Q: How does the starting nanobody sit on its target, a gelsolin-like domain-containing protein from a Candidatus Lokiarchaeota archaeon?

The target sequence is: MSMLEKQFLLFKIEEENEDFVEIEVEDGPIHMLLDKFFIFIIVDPEEKKIWIWHGENASIRKKFIAAQKAPEIRDNYGVDFKITAIDEGSEPSEFKKLVGL

The starting nanobody is: QVQLQESGGGLVQPGGSLRLSCAASGGTSRTIFMSWVRQAPGEGREWVSSIDGSSGDTFYADSVKGRFTIARDNVKNTLYLLMDSLKSDDTAVYYCAKVVRSPDGEVDIHWGQGTQVTVSS

Predicted starting complex, target first:
């Protein structure tokens, strides 16, 4: 069993390099790391989900990068992971529980 | 099943113009946006332009702003890229992409096969 089944991974989308950077998730709630100007990808290994969280002010370029990179991140986990995009302010309850909202 | 087919590429001299087309068919999910992306030999993919599926707002990379125009014909289900004032740096394979979202938020991206644009004297 890998640590991925026990821990969330958080990635922040960056326009400059059309890439992403992994953000360390400490013991605090994930929602404190989210920023309205950015897009984040959250991997939940237990529920086999990859969430694309769109900050309210994130650019369409960031949204396109995330749509491209989320499947690449999924390839490291399994084809049964579902990729879902959600918007700041309209988060479903499942996601709110995940990030401590 | 969304299918995308690009056309309109070719050989053109510097300063010339081309119009790329991307015919879309299939699929029932809502379009979030469509984009043009290019890839020059030996390089990674470079975002060129996007158009929002709902508002129709357009966005451009700095390298093409003022020279390229993205447009969509919803009746023909076709995305266009009008390229003016072409430079050798614009030489690349140009891909059309369509990002869609289901009502439950599930996201898919669909790509065309690409069309070659070559700007050479």
């Amino acid at each position: 069993m890998s640590m991925l089944e026990k821990q969330f991974l958080l990635f922040k989308i960056e326009e400059e390099n059309e890439d992403f950077v992994e953000i360390e998730v400490e013991d605090g709630p994930i929602h404190m790391l989210l920023d309205k100007f950015f897009i984040f990808i959250i991997v939940d290994p237990e529920e086999k989900k990859i969430w694309i969280w769109h900050g309210e002010n994130a650019s369409i370029r960031k949204k396109f990068i995330a749509a491209q990179k989320a499947p690449e991140i999924r390839d490291n986990y399994g084809v049964d992971f579902k990729i879902t995009a959600i918007d700041e302010g309209s988060e479903p309850s499942e996601f709110k529980k995940l990030v401590g909202l | 099943q969304v299918q995308l087919q690009e056309s309109g590429g070719g050989l053109v001299q510097p300063g010339g113009s081309l119009r790329l087309s991307c015919a879309a068919s299939g699929g029932t999910s809502r379009t979030i946006f469509m984009s043009w992306v290019r890839q020059a030999p030996g390089e990674g993919r470079e975002w060129v332009s996007s158009i929002d599926g709902s508002s129709g707002d357009t966005f451009y990379a700095d390298s093409v702003k003022g020279r390229f125009t993205i447009a969509r014909d919803n009746v023909k289900n076709t995305l266009y890229l009008l390229m003016d004032s072409l430079k050798s740096d614009d030489t690349a394979v140009y891909y059309c992409a369509k990002v869609v979202r289901s009502p439950d938020g599930e996201v898919d991206i669909h790509w065309g096969q690409g069309t070659q644009v070559t700007v050479s004297s």

A: It gathers around Phe64 on a target helix, using its own Phe33, Ser35, Val37, Trp47, Ala97, Val99, Ile109 and Trp111. CDR2 rests against the target's Ile60, while CDR3 forms backbone hydrogen bonds with a target strand at Ile83 and Ala85. Numbering is sequential along each chain, not by an antibody scheme. All structures and outcomes here come from computation, not measurement.

Q: What does proline in place of the binder's Ile109 do?

A: It is predicted to be strongly deleterious. Ile109 in CDR3 lies against the target's Phe64, and with proline no reliable binding arrangement emerges. Proline restricts the backbone and lacks an amide hydrogen, so it may distort the loop.

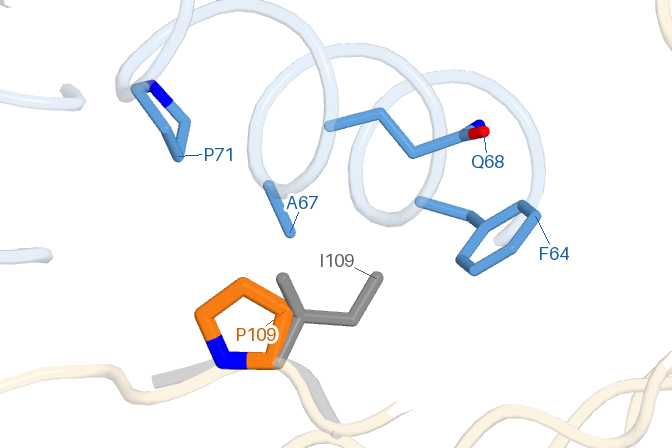
Proline (orange) in place of Ile109 (gray), overlaid on the earlier design's pose, with target Phe64, Ala67, Gln68 and Pro71 (blue). Only one of the repeated predictions is pictured each time, with dashes for its possible hydrogen bonds; the text counts only contacts that most of the models share.

Q: And aspartate in place of Ser35, in CDR1?

A: That candidate ranks far lower. The small, neutral serine touches the target's Phe64, whereas the aspartate version cannot be placed with confidence. Burying a charge against an aromatic ring is probably costly.

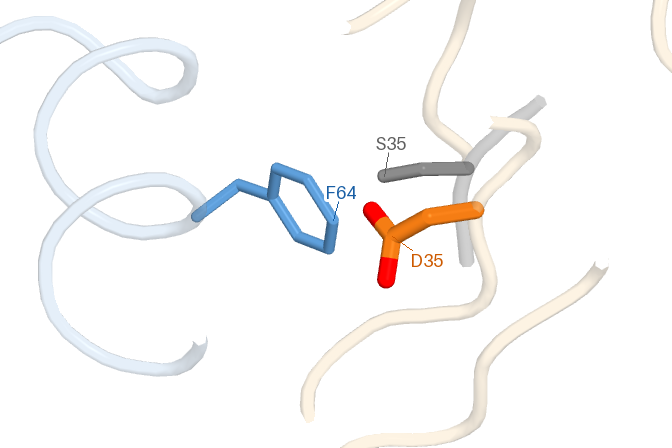
Aspartate in place of Ser35, with target Phe64.

Q: What about leucine in place of the binder's Ile109?

A: Leucine is predicted to boost binding and joins the best design so far. The side chain's contact shifts along the target helix from Phe64 to Gln68. Leucine is similarly hydrophobic but branches farther from the backbone, which may fit this spot better.

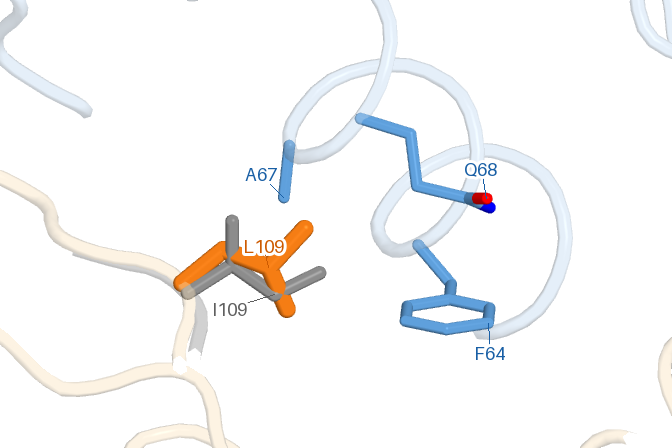
Leucine in place of Ile109, with target Phe64, Ala67 and Gln68.

Q: Suppose the binder takes leucine in place of Asp52 and glycine in place of Asp104?

A: The pair comes out far behind in the prediction. Asp52 in CDR2 only grazes the target's Ile60, while Asp104 in CDR3 forms a salt bridge with the target's Lys82. With both replaced there is no dependable model of the complex, and this candidate alone cannot apportion the loss.

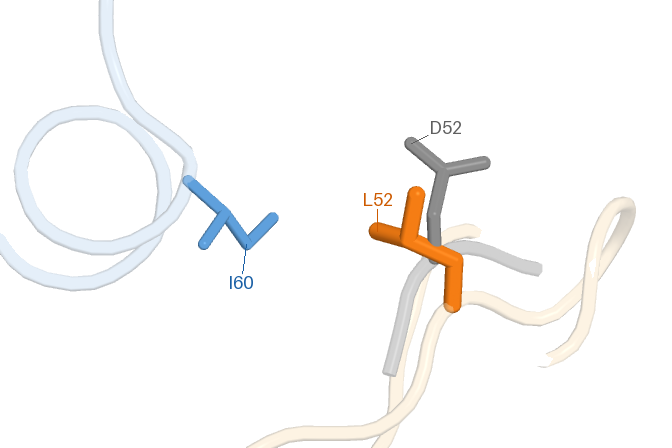
Leucine in place of Asp52, with target Ile60.

Q: How does leucine in place of Asp52 fare alone?

A: It also ranks far below the best design so far, again without a trustworthy placement, so this replacement suffices for the damage. Aspartate's faint contact with the target's Ile60 does not explain that; perhaps it helps hold CDR2 in shape.

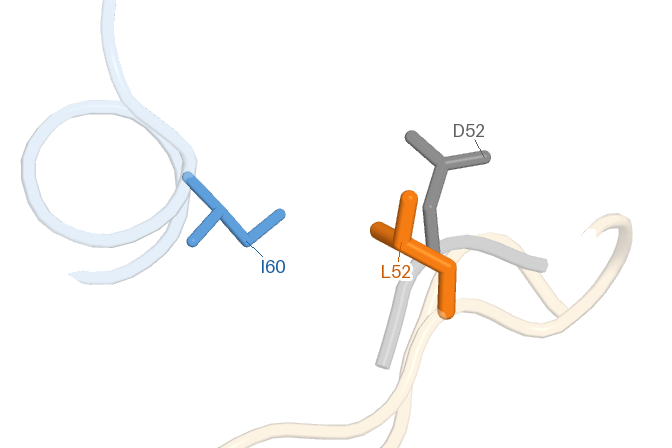
Leucine in place of Asp52 as a single replacement, with target Ile60.

Q: What comes of phenylalanine in place of Ser29, in CDR1?

A: It is inferior by the score. Neither residue keeps a consistent contact with the target, so the interface offers no explanation.

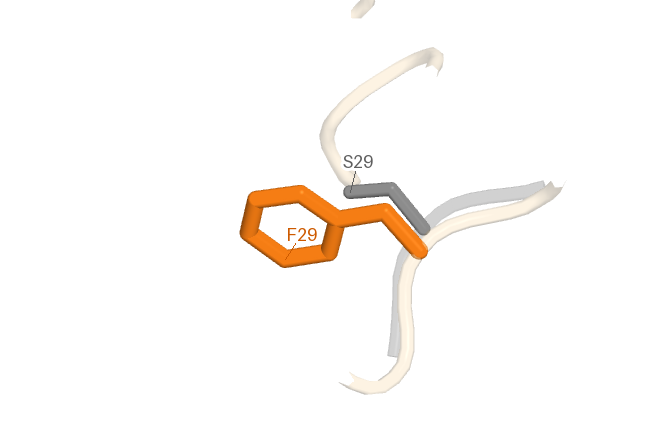
Phenylalanine in place of Ser29, with no target residue near enough to draw.

Q: And the binder with alanine in place of Phe33 and threonine in place of Val107?

A: Together they are predicted to diminish binding. Phe33 reaches the target's Ile60, Lys63 and Phe64, but alanine reaches only Ile60. Thr107 keeps valine's backbone bond to the target's Ile83 and its packing against Ala85, and adds a hydrogen bond to the Ala85 backbone. The binder's Asp52 also settles against Ile60. Lost helix coverage may outweigh these gains, though neither replacement is isolated.

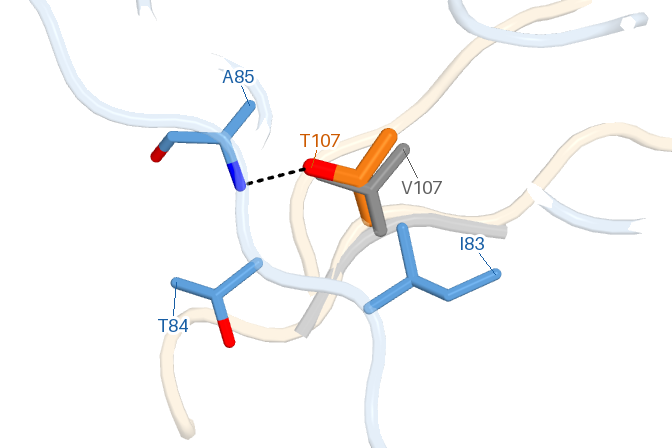
Threonine in place of Val107, with target Ile83, Thr84 and Ala85.

Q: What about glutamine in place of Ser50 in CDR2, with lysine in place of Arg101 in CDR3?

A: This candidate ranks much lower, with no convincing docked structure. Ser50 sits against the target's Ile60, and Arg101 lies on the target's Ala85 while forming a salt bridge with Asp87. Glutamine could crowd the helix, or lysine could miss arginine's geometry despite keeping its charge.

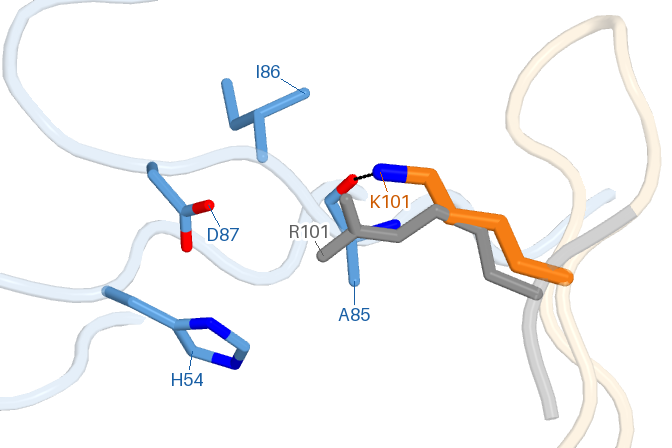
Lysine in place of Arg101, with target His54, Ala85, Ile86 and Asp87.

Q: How does tyrosine in place of the binder's Ser35 compare?

A: It is predicted to be highly deleterious. Serine fits beside the target's Phe64, but tyrosine leaves the binder's position unresolved. Taken with the aspartate result, this suggests a tight space suited to a small, uncharged residue.

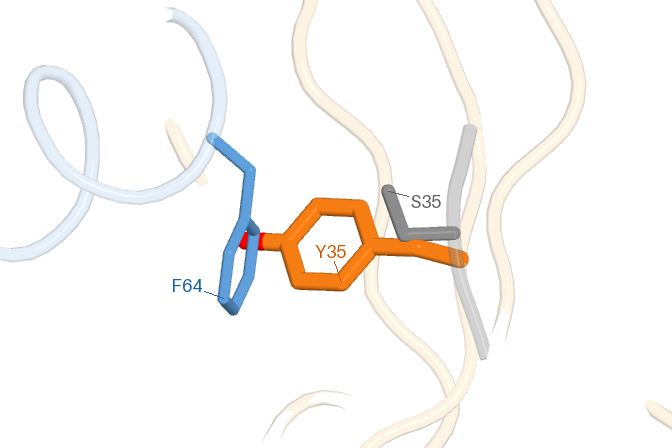
Tyrosine in place of Ser35, with target Phe64.

Q: And asparagine in place of the binder's Asp104?

A: It comes out behind in the prediction. The salt bridge with the target's Lys82 dwindles to a glancing contact. Since asparagine is nearly the same shape, the negative charge is probably what matters.

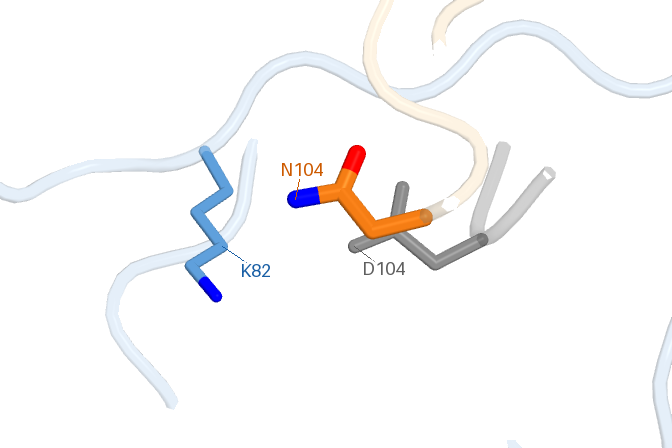
Asparagine in place of Asp104, with target Lys82.

Q: What happens with tyrosine in place of the binder's Phe33?

A: The candidate ranks lower. Tyrosine retains the contacts with the target's Ile60, Lys63 and Phe64 and adds hydrogen bonds to the backbone of the latter two. Those bonds may not repay the cost of stripping water from a hydroxyl and fitting it against the helix.

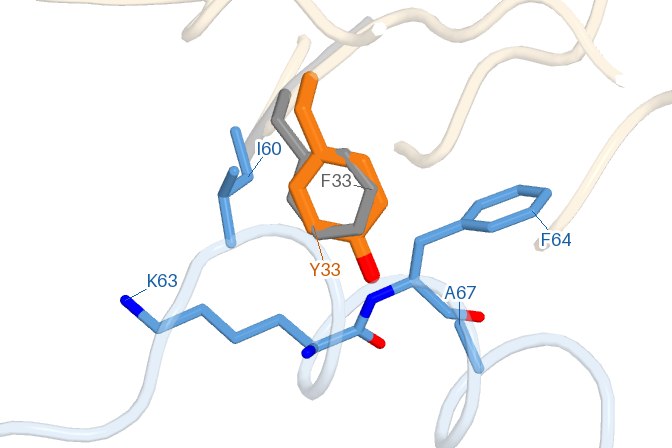
Tyrosine in place of Phe33, with target Ile60, Lys63, Phe64 and Ala67.

Q: In CDR2, what about phenylalanine in place of Ser50 plus tryptophan in place of Phe59?

A: That is far inferior by the score. Both original residues touch the target's Ile60, and the enlarged pair yields no credible complex. Crowding is plausible, but it cannot be pinned on either replacement.

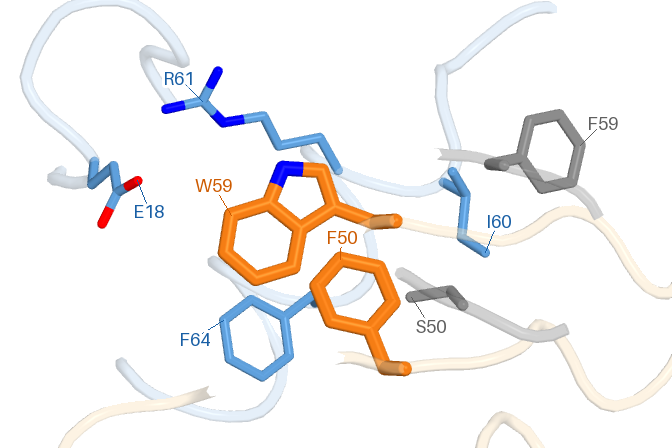
Phenylalanine in place of Ser50 and tryptophan in place of Phe59, with target Glu18, Ile60, Arg61 and Phe64.

Q: Suppose the binder has serine in place of Phe33 and asparagine in place of Ser50?

A: Binding is predicted to diminish sharply, and the placement becomes uncertain. Both original residues meet the target's Ile60, with Phe33 also covering Lys63 and Phe64. Losing the ring while adding a larger polar group nearby probably suits this hydrophobic patch poorly.

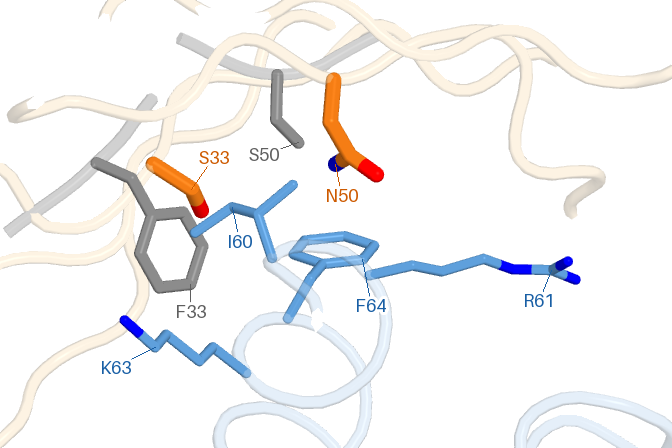
Serine in place of Phe33 and asparagine in place of Ser50, with target Ile60, Arg61, Lys63 and Phe64.

Q: And leucine in place of the binder's Phe33?

A: It ranks far higher and is carried forward with Leu109. Leucine meets the same target residues, Ile60, Lys63 and Phe64, and the binder's Asp52 now rests against Ile60. A compact aliphatic side chain may let the surfaces close together while keeping the coverage that alanine loses.

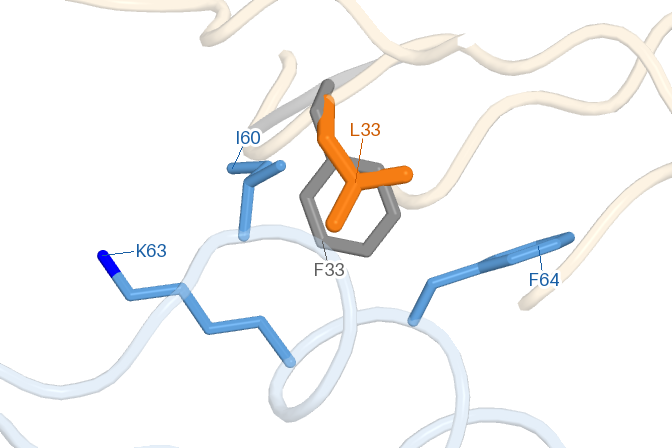
Leucine in place of Phe33, with target Ile60, Lys63 and Phe64.

Q: In CDR3, what do threonine in place of Val100 and leucine in place of Gly105 do?

A: They are predicted to be beneficial, and both enter the best design so far. Position 100 has no lasting target contact before or after. Leu105 keeps glycine's backbone hydrogen bond with the target's Ala85 and adds packing against Thr84. That contact is a plausible source of the gain, though the two replacements are not separated.

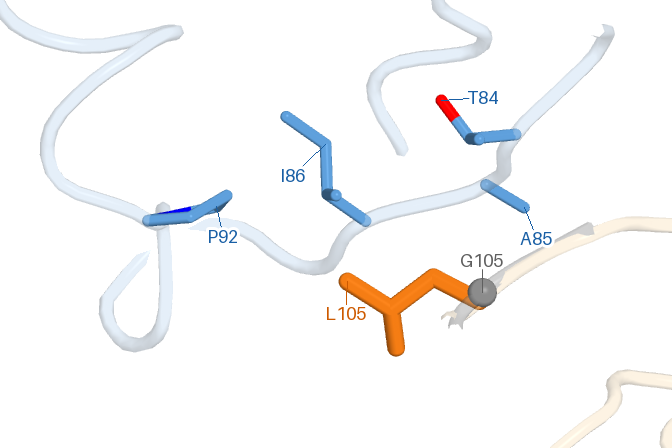
Leucine in place of Gly105, with target Thr84, Ala85, Ile86 and Pro92.

Q: What about tryptophan in place of Leu105 and proline in place of Glu106, in the same loop?

A: The candidate falls far behind in the prediction and has no well-defined fit. Leu105 lies along the target's Thr84 and Ala85, and Glu106 against its Lys82. Proline could disrupt the backbone pairing with this strand, or tryptophan could be too bulky.

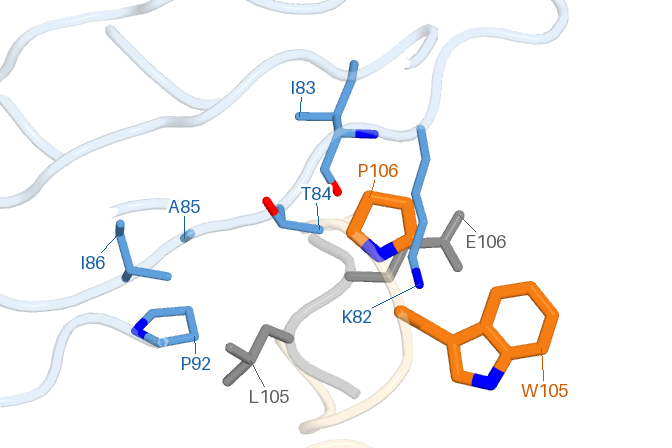
Tryptophan in place of Leu105 and proline in place of Glu106, overlaid on the earlier design's pose, with target Lys82 through Ile86 and Pro92.

Q: How does isoleucine in place of the binder's Leu33 fare?

A: It is predicted to be neutral, so leucine stays. Isoleucine covers the target's Ile60, Lys63 and Phe64 too, although the binder's Leu105 loses touch with the target's Thr84. Either mid-sized aliphatic residue seems to suit position 33.

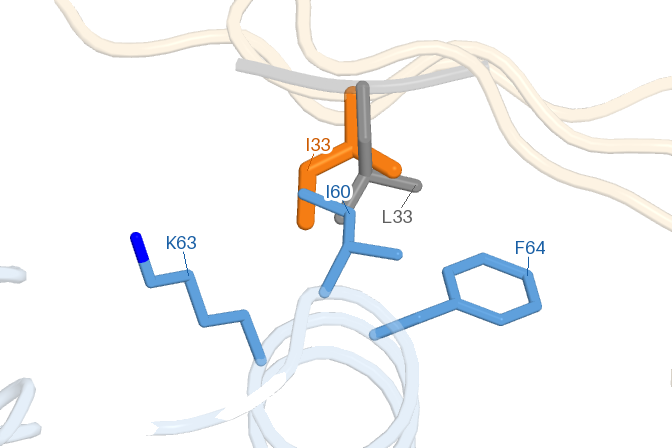
Isoleucine in place of Leu33, with target Ile60, Lys63 and Phe64.

Q: And serine in place of the binder's Phe59?

A: It ranks about level, and phenylalanine is retained. Serine gives up the ring's contact with the target's Ile60, which suggests that this contact contributes little.

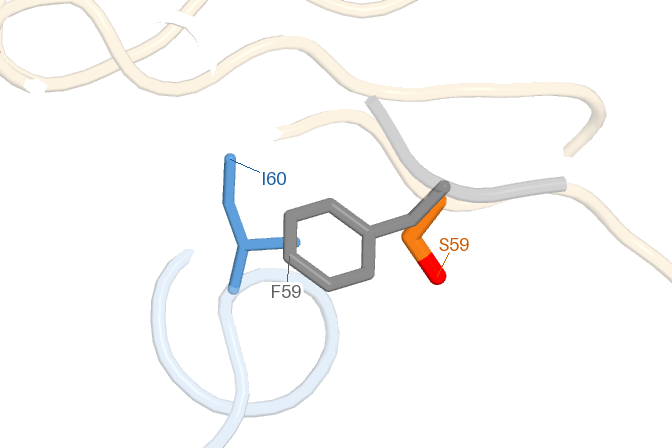
Serine in place of Phe59, with target Ile60.

Q: Which design is best overall?

A: The one with leucine in place of Phe33, Gly105 and Ile109, and threonine in place of Val100. It ranks far higher than the start, and its interface is confidently predicted.

Its sequence is: QVQLQESGGGLVQPGGSLRLSCAASGGTSRTILMSWVRQAPGEGREWVSSIDGSSGDTFYADSVKGRFTIARDNVKNTLYLLMDSLKSDDTAVYYCAKVTRSPDLEVDLHWGQGTQVTVSS

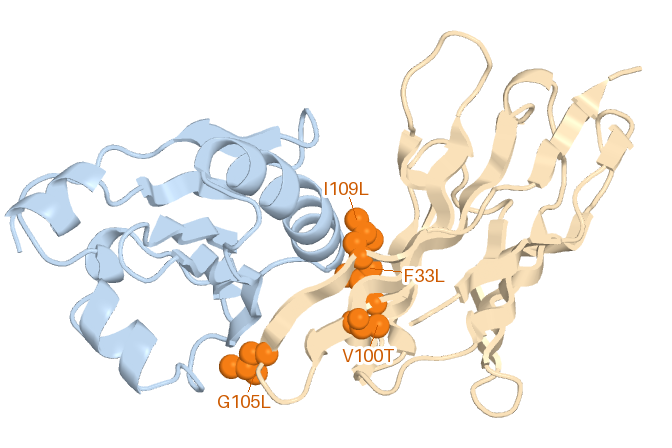
The final complex, with the target pale blue, the binder pale orange and side chains that differ from the start as orange spheres.

Q: What does this target want from a binder?

A: On the target helix, the predictions favor snug, largely nonpolar packing around Ile60 and Phe64. In the binder, that means leucine or isoleucine at 33, a small serine at 35 and leucine at 109 against the target's Gln68. The binder's Val37, Trp47, Ala97, Val99 and Trp111 complete this surface, though no candidate varies them.

Along the target strand, they favor backbone pairing through binder positions 105 and 107, probably helped by leucine at 105, and a negative charge at 104 facing the target's Lys82. The best design also keeps its Ser50 and Asp52 by the helix, and Arg101 opposite the target's Asp87.

In the binder, they disfavor charge or bulk at 35, aromatic rings at 33, leucine at 52 and proline at 109. Larger residues at 50, very small ones at 33 and proline at 106 also look risky, though that evidence comes only from paired replacements.